The target was DNA polymerase III subunit delta from Rhodobacterales, possibly just one domain of it.

Target sequence: MLDILTYIAGIDRPKLLVKAARIGADTYHRDRHLPRLLRSAGAPKSALSLLKLAEIEADLNTQRVAKDATYSVTRHVAVLSAIVGEARLMQAAARE

Starting antibody Fv, numbered sequentially along each chain: VH: EVQLVESGGGLVKPGGSLKLSCAASGFTFSDASMSWVRQSPEKRLEWVAEVFMDGSITYYPDTLTGRFTISRDNAKNTLYLEMTSLRSEDTAMYYCASNENPRYYWGQGTLVTVSA VL: DIVMTQSPSSLAVSVGEKVTMSCRSSQSLLSWLLGLQALAWFQQKPGQSPKMLIYWASQRQSGVPDRFTGSGSGTDFTLTISSVQAEDLAVYYCKQYYRGSTFGGGTKLEIK

Structure prediction before any mutation:
Amino acid sequence: MLDILTYIAGIDRPKLLVKAARIGADTYHRDRHLPRLLRSAGAPKSALSLLKLAEIEADLNTQRVAKDATYSVTRHVAVLSAIVGEARLMQAAARE
Amino acid sequence: EVQLVESGGGLVKPGGSLKLSCAASGFTFSDASMSWVRQSPEKRLEWVAEVFMDGSITYYPDTLTGRFTISRDNAKNTLYLEMTSLRSEDTAMYYCASNENPRYYWGQGTLVTVSA
Amino acid sequence: DIVMTQSPSSLAVSVGEKVTMSCRSSQSLLSWLLGLQALAWFQQKPGQSPKMLIYWASQRQSGVPDRFTGSGSGTDFTLTISSVQAEDLAVYYCKQYYRGSTFGGGTKLEIK
Repeated sequence: MLDILTYIAGIDRPKLLVKAARIGADTYHRDRHLPRLLRSAGAPKSALSLLKLAEIEADLNTQRVAKDATYSVTRHVAVLSAIVGEARLMQAAARE
Repeated sequence: EVQLVESGGGLVKPGGSLKLSCAASGFTFSDASMSWVRQSPEKRLEWVAEVFMDGSITYYPDTLTGRFTISRDNAKNTLYLEMTSLRSEDTAMYYCASNENPRYYWGQGTLVTVSA
Repeated sequence: DIVMTQSPSSLAVSVGEKVTMSCRSSQSLLSWLLGLQALAWFQQKPGQSPKMLIYWASQRQSGVPDRFTGSGSGTDFTLTISSVQAEDLAVYYCKQYYRGSTFGGGTKLEIK
């Protein structure tokens, strides 16, 4: 059962980063935040958005581990918050 | 009505190759991740391969040592499993499964028998 | 690499009885990011393909009767059937999907 939510469930990051991301997800608004994060004109369906966000998150995590000078903790939290926010929307839609 | 129909199973000799197909209908194939799961004669279930909805990522258990290749053709609504270097322990019913979160469906299975 | 152990391997009960069966994982199935337990339960009736009953440890698939309840967290999970029906004759499998995918060995439920 490997869908995008299953892939995301296995993402393992520092506890403080995860906590910040989960708090940020409480104020996540996909119409406002997602186009900027994906650098796209619109907001794709949640599953495709999660796939794109996961790719961006993986690159940010590589930058974090490598201590790359271009790494932005603010952007990493924003991307993780969007991941959690989109996952919550998929879970809510599945229950309906 | 969701349908997953596997085909391509049969009897093969050890060391042989086989390509399984799964024809899908009744749902938007490109919105679902797809997998192959096998069930041994002893009724043990083992995940064999998985592919994301757009084909971008594939996963395999470490134990299969690169002998199996999953692929999908979203234009034909078809999932494939290419198996090489087959062994007697690969004898099983092979099921196609789909996850259009949270809907999870299984096909009827196709039997693969590896025997000298 | 996560090993799933189910118990008991089989049991027999009468219609109307309560049944519990256990699934244990060799490591925690908790996703810190999602706050969810990556555990599913499947039912396989004789001569049929498996079908999902429960996902994320406790969420029922659409069409699954309320008598089926999933519970547990971390490494210890339980499937409960509150009042067994004749049609519940099946083998029940748990599956983790936190790292790869691993099934338990199954619990065979027989009706007396």

All structures and binding outcomes here were predicted computationally, and none was measured.

In the first step, our model estimated that light-chain S31Y/Y98L greatly diminished binding. In the starting design, our baseline, S31 had hydrogen-bonded to the backbone of target A9, while Y98 lay against target A9 and G10. A tyrosine may have been too bulky for the serine's close approach, but the variant had no reliable pose in which to check that.

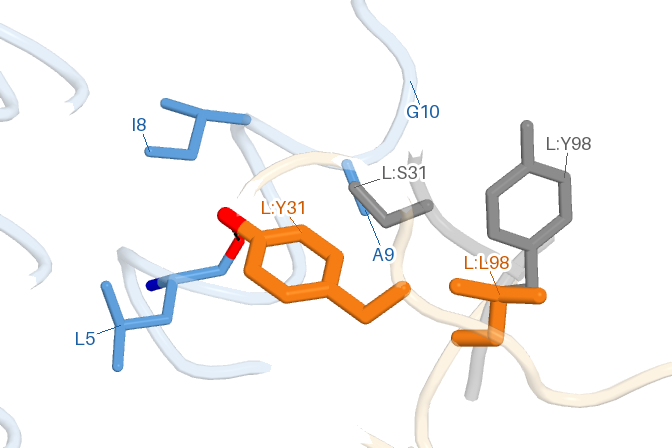
Light-chain S31Y/Y98L near target L5, I8, A9 and G10, with old side chains gray, new ones orange and target residues blue. The close-ups each come from a single predicted structure, whose polar contacts are dashed; the text counts only contacts that most of the models share.

The binder with light-chain W56T/Y97L was a weaker predicted hit than the baseline. W56 had covered target L5 and A9 and hydrogen-bonded to Q91, whereas threonine only grazed Q91. L97 held on to target T6 but let go of M1. The pose shifted too, bringing heavy-chain E50 close to the like charge of target D3. Giving up these broad aromatic rings probably loosened the fit.

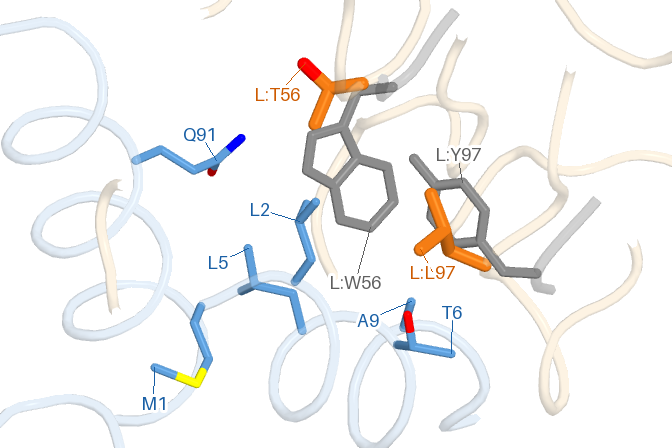
Light-chain W56T/Y97L near target M1, L5, T6, A9 and Q91.

Following heavy-chain S33K/Y104V, predicted binding was reduced. Lysine might seem a natural partner for target D3, which S33 had touched, but it made a backbone hydrogen bond and no salt bridge. Valine lost the contact Y104 had with target M1, and heavy-chain E50 came away from target M1 and L2. The hold on the target's N-terminus seemed to have suffered.

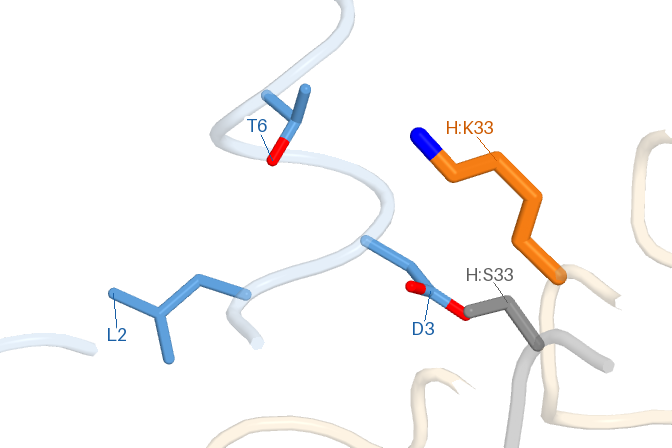
Heavy-chain S33K near target L2, D3 and T6.

With heavy-chain Y104M and light-chain L33F applied, binding was again expected to be reduced. L33 had sat against a hydrophobic patch of target I11, L80 and V84, and phenylalanine extended that to I8, V18 and I83. Methionine, however, lost target M1 just as valine had, and heavy-chain D54 neared the like charge of target E55. Those costs may have outweighed the extra packing.

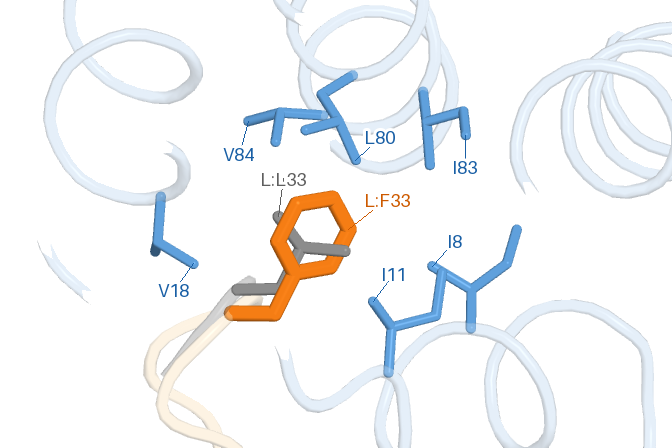
Light-chain L33F near target I8, I11, V18, L80, I83 and V84.

The variant with heavy-chain D31S/Y59S and light-chain L33Y was predicted to bind far less avidly than the baseline. The serines gave up the salt bridge from D31 to target K45 and the packing of Y59 on target L2 and Y7. Light-chain Y33 left target I11 and L80 and hydrogen-bonded to the backbone of L5, while light-chain S31 lost its bond to target A9. Both chains were disturbed, so no single mutation could be blamed.

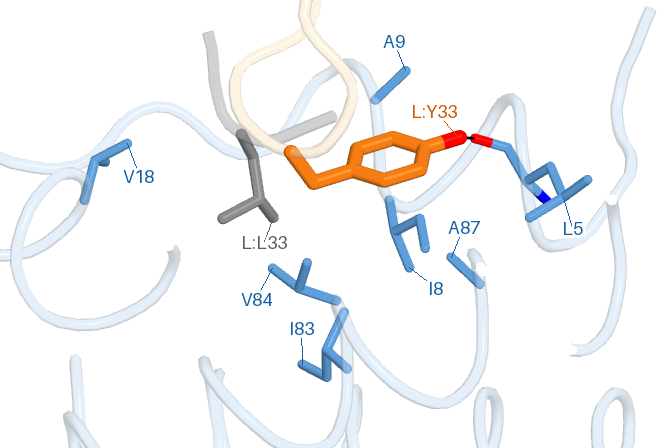
Light-chain L33Y near target L5, I8, A9, V84 and A87.

For light-chain L33Y/L36V, the predicted direction of binding was steeply downward. The leucines had rested on the hydrophobic patch and on target Q91, respectively. No dependable pose emerged, so we could only suspect that the larger, more polar tyrosine fitted poorly, or that valine was too short.

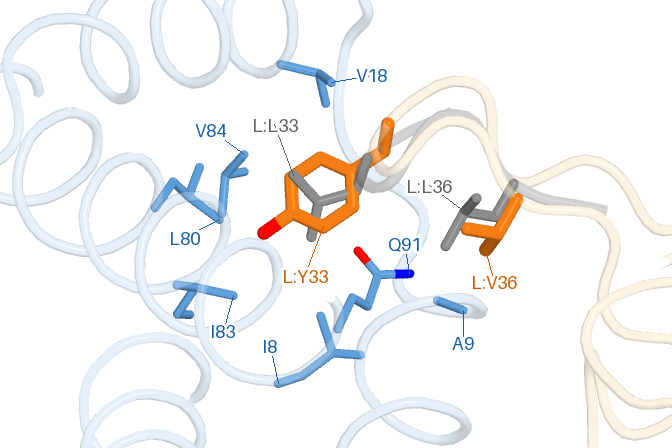
Light-chain L33Y/L36V near target I8, L80, I83, V84 and Q91.

Our model estimated that heavy-chain M53F with light-chain W32E/S101D boosted binding, and this variant became the baseline. S101 had only brushed target M1, but aspartate packed against it and hydrogen-bonded to its backbone. E32 gave up the tryptophan's firmer contacts, though it put a negative charge near target K15 and R22. F53 touched target A47 as methionine had. The new bond at M1 was a plausible contributor, although the mutations were not tested separately.

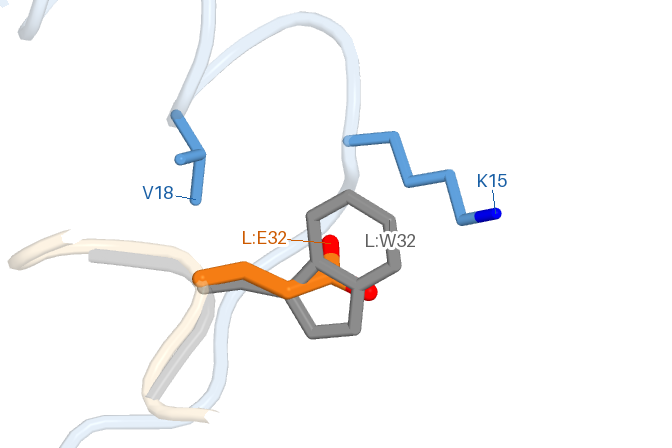
Light-chain W32E near target K15 and V18.

The binder with light-chain S31V/D101K was a weaker predicted hit than this new baseline. Valine still touched target A9 but had no hydroxyl to bond with its backbone. Lysine reversed the charge at position 101 and lost target M1 altogether. Both results suggested that these short polar side chains were useful for engaging the target's backbone.

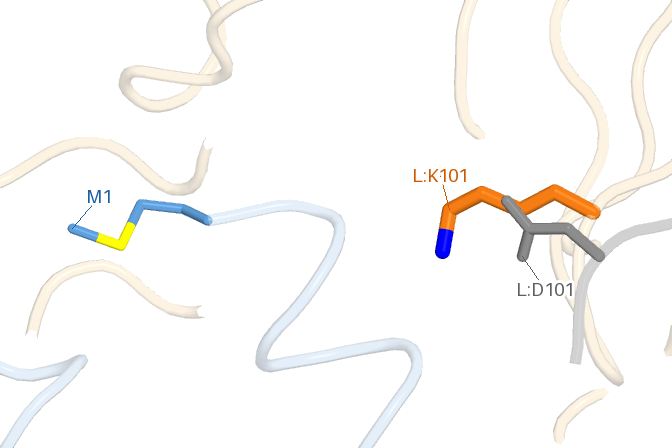
Light-chain D101K near target M1.

Following heavy-chain I57K and light-chain L34F, computed binding was reduced. Lysine, like isoleucine, scarcely reached target L51. Phenylalanine kept the leucine's contacts with target I8, A9 and R22 and added L5 and A87. Elsewhere, heavy-chain E50 traded its bond to target M1 for one to D3, and heavy-chain F52 and N99 slipped off target L2 and D3, respectively. Once more, added packing came with a disturbed N-terminus.

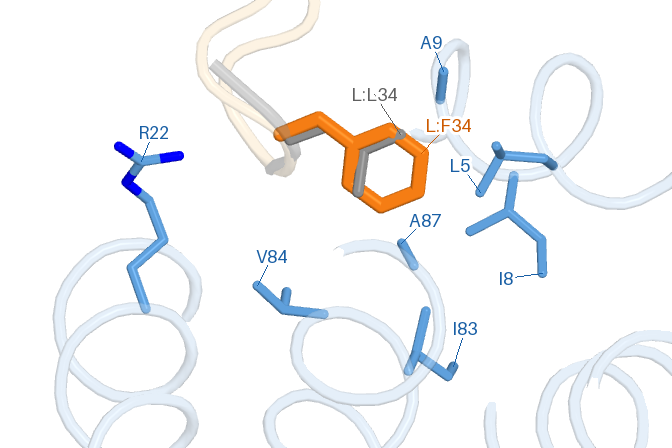
Light-chain L34F near target L5, I8, A9, R22 and A87.

With heavy-chain S33G/F52L applied, binding was predicted to be enhanced, and both mutations were carried forward. Glycine surrendered the serine's contacts, a bond to the backbone of target L2 and packing on D3. Leucine kept target L2, D3 and L51 but released I4 and Y7, and heavy-chain I57 took up Y7. The contacts did not really explain the gain, though smaller residues may have let the target's N-terminus settle more comfortably.

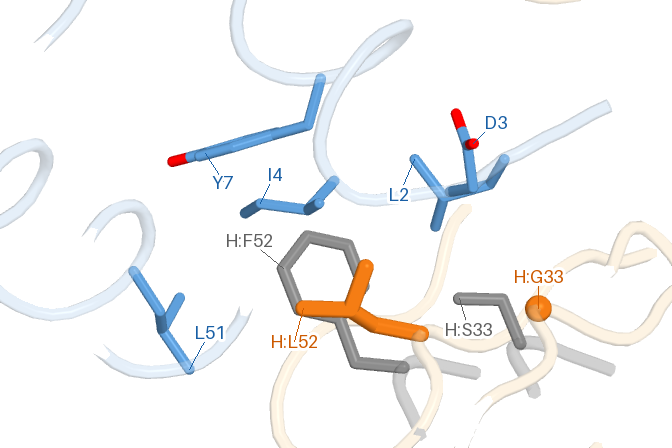
Heavy-chain S33G/F52L near target L2, D3, I4, Y7 and L51.

The variant with heavy-chain P102M and light-chain A38Q was predicted to bind more avidly than the baseline, and replaced it. Proline had packed on target A94, whereas methionine only skimmed M1, T6 and A94. Glutamine reached target A9, which alanine had not. Heavy-chain N99 also gained a hydrogen bond to the backbone of target M1, and heavy-chain N101 gained bonds to target D3 and M90. Removing proline may have freed CDR-H3 to make them, though A38Q could share the credit.

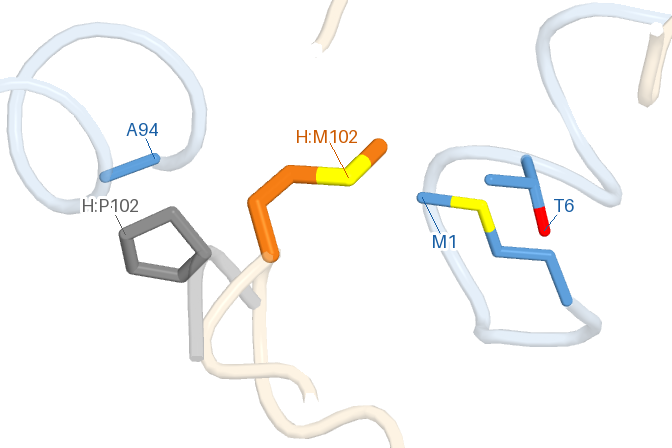
Heavy-chain P102M near target M1, T6 and A94.

For heavy-chain I57N with light-chain Y98M, predicted binding moved neither up nor down, so the baseline stayed. Asparagine loosened the isoleucine's contact with target Y7, but heavy-chain L52 filled in. Y98 by then only grazed target A9 and G10, and methionine did the same. Light-chain R99 lost target G10 without evident net cost. Both mutated positions appeared fairly tolerant.

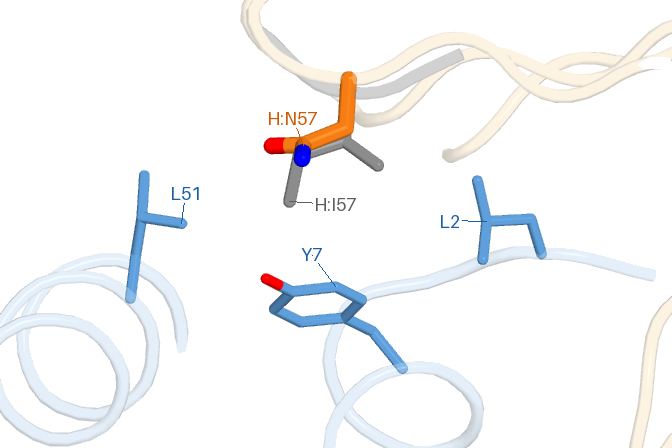
Heavy-chain I57N near target L2, Y7 and L51.

Our model estimated that heavy-chain G33P with light-chain S31T sharply diminished binding. Proline pressed on target L2, which glycine had hardly touched, and the CDR-H3 bonds to target M1 and D3 disappeared. Threonine stayed against target A9 but, despite its hydroxyl, missed the serine's backbone bond. Both sites may have had little room for extra bulk.

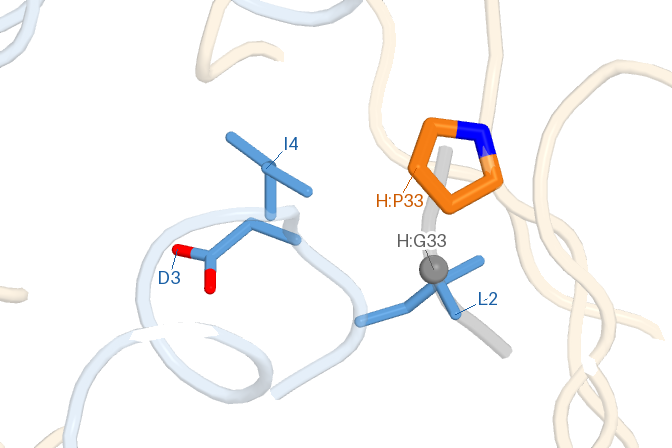
Heavy-chain G33P near target L2, D3 and I4.

The binder with heavy-chain Y59F/E100K and light-chain D101Y was a weaker predicted hit than the baseline. F59 lost the tyrosine's firm packing on target L2 and Y7, and K100 lost the glutamate's faint touch on target D3, despite its complementary charge. Y101 kept the aspartate's bond to target M1 and added T6, but heavy-chain N99 and R103 lost their bonds to target M1 and A93. Those scattered losses probably outweighed the gain.

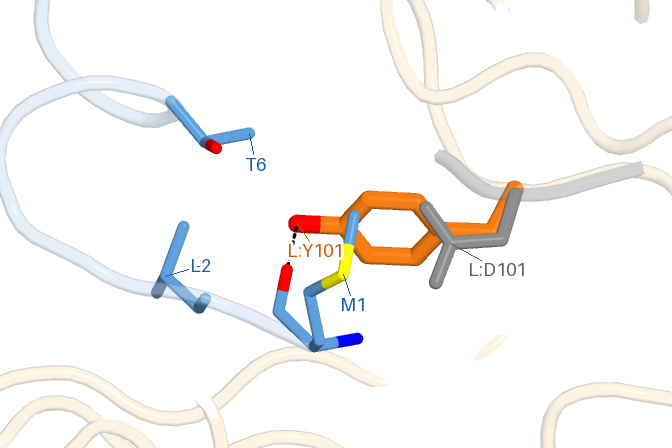
Light-chain D101Y near target M1, L2 and T6.

Following heavy-chain L52P and light-chain G35H, modelled binding was reduced. Histidine packed on and hydrogen-bonded to target R22, which glycine had only approached. Proline kept target L2 but dropped the leucine's contact with D3, and the CDR-H3 bonds to target M1 and D3 were lost again. The gain at R22 apparently could not make up for that.

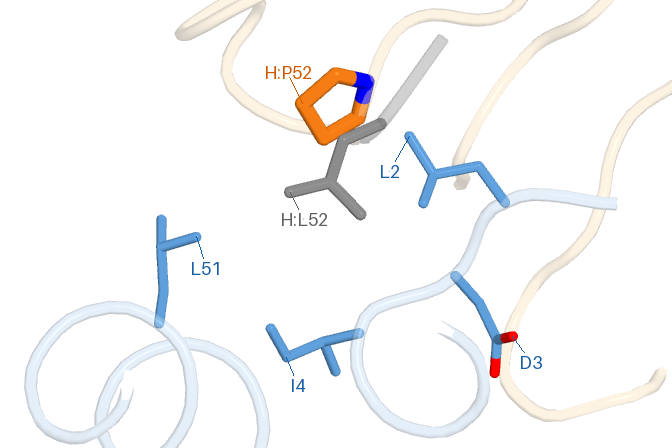
Heavy-chain L52P near target L2, D3, I4 and L51.

With heavy-chain L52N and light-chain W56L applied, binding was expected to be greatly reduced. W56 had spanned target L5, Q91, A94 and R95, and leucine held none of them. N52, like proline, kept only target L2. CDR-H3 lost its bonds to target M1 and M90, although heavy-chain N99 took over from N101 in bonding to D3. As with W56T, a smaller side chain seemed unable to replace the indole ring.

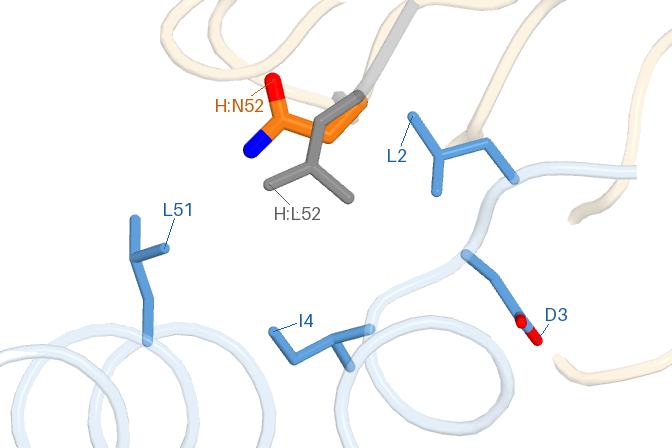
Heavy-chain L52N near target L2, D3, I4 and L51.

The light-chain L33F/L36F variant was expected to bind less avidly than the baseline. F33 again spread over more of the hydrophobic patch, and F36 added target R95 to the leucine's contact with Q91. Meanwhile, light-chain L34 and W56 both lost target L5. The larger rings may have displaced their neighbours, so touching more residues did not mean a better fit.

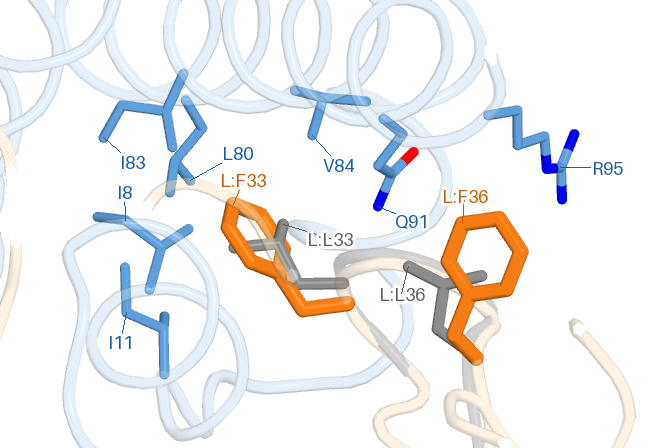
Light-chain L33F/L36F near target I8, I11, L80, V84, Q91 and R95.

For heavy-chain G33L/R103L with light-chain L33Y, predicted binding headed sharply downward. Leucine in place of the heavy-chain glycine pressed on target M1 and D3, while heavy-chain L52 and Y59 lost target L2, which suggested crowding. L103 gave up the arginine's bond to the backbone of target A93. Light-chain Y33 covered the hydrophobic patch and bonded to the backbone of target L80, without rescuing the variant.

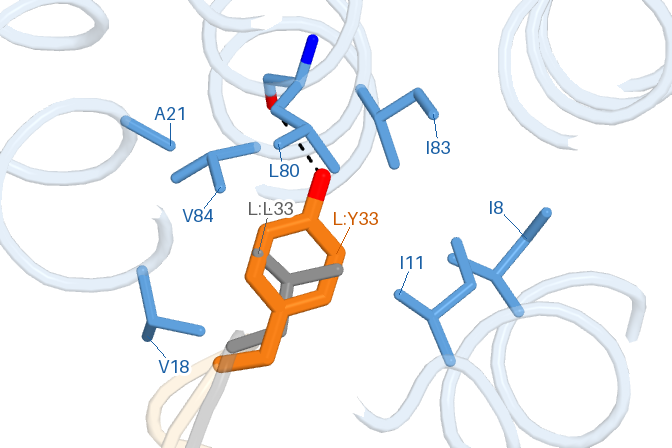
Light-chain L33Y near target I8, I11, V18, L80, I83 and V84.

The best design overall therefore carried heavy-chain S33G/F52L/M53F/P102M and light-chain W32E/A38Q/S101D. It had a confidently modelled interface and was predicted to bind far better than the starting antibody.

Final sequence: VH: EVQLVESGGGLVKPGGSLKLSCAASGFTFSDAGMSWVRQSPEKRLEWVAEVLFDGSITYYPDTLTGRFTISRDNAKNTLYLEMTSLRSEDTAMYYCASNENMRYYWGQGTLVTVSA VL: DIVMTQSPSSLAVSVGEKVTMSCRSSQSLLSELLGLQQLAWFQQKPGQSPKMLIYWASQRQSGVPDRFTGSGSGTDFTLTISSVQAEDLAVYYCKQYYRGDTFGGGTKLEIK

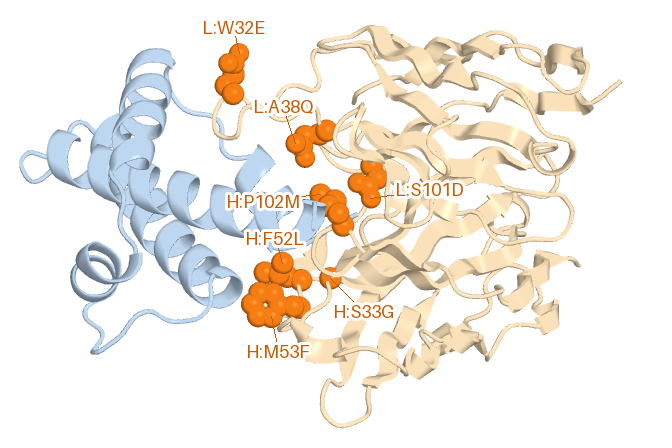
The final complex, with the target pale blue, the binder pale orange and the side chains that differ from the start as orange spheres.

So what did this target want? Since mutations always came in groups, the lessons were inferences. The predictions favored a close hold on target M1, L2 and D3, with polar heavy-chain E50 and N99 and light-chain D101 bonding to the backbone there, and heavy-chain N101 bridging target D3 and M90. Around them, they favored glycine at heavy-chain 33, leucine at heavy-chain 52, and tyrosines at heavy-chain 59 and 104 and light-chain 97.

Further along the target, they favored a small serine at light-chain 31 for the backbone of A9, leucines at light-chain 33, 34 and 36 for the hydrophobic patch and nearby helices, and a broad tryptophan at light-chain 56 across L5, Q91, A94 and R95.

They disfavored bulk at heavy-chain 33, replacing light-chain S31, shrinking light-chain W56, and putting aromatics in place of those light-chain leucines. Lysines introduced near target D3 found no salt bridge, and extra contacts elsewhere were generally not predicted to pay when the hold on the target's N-terminus slipped.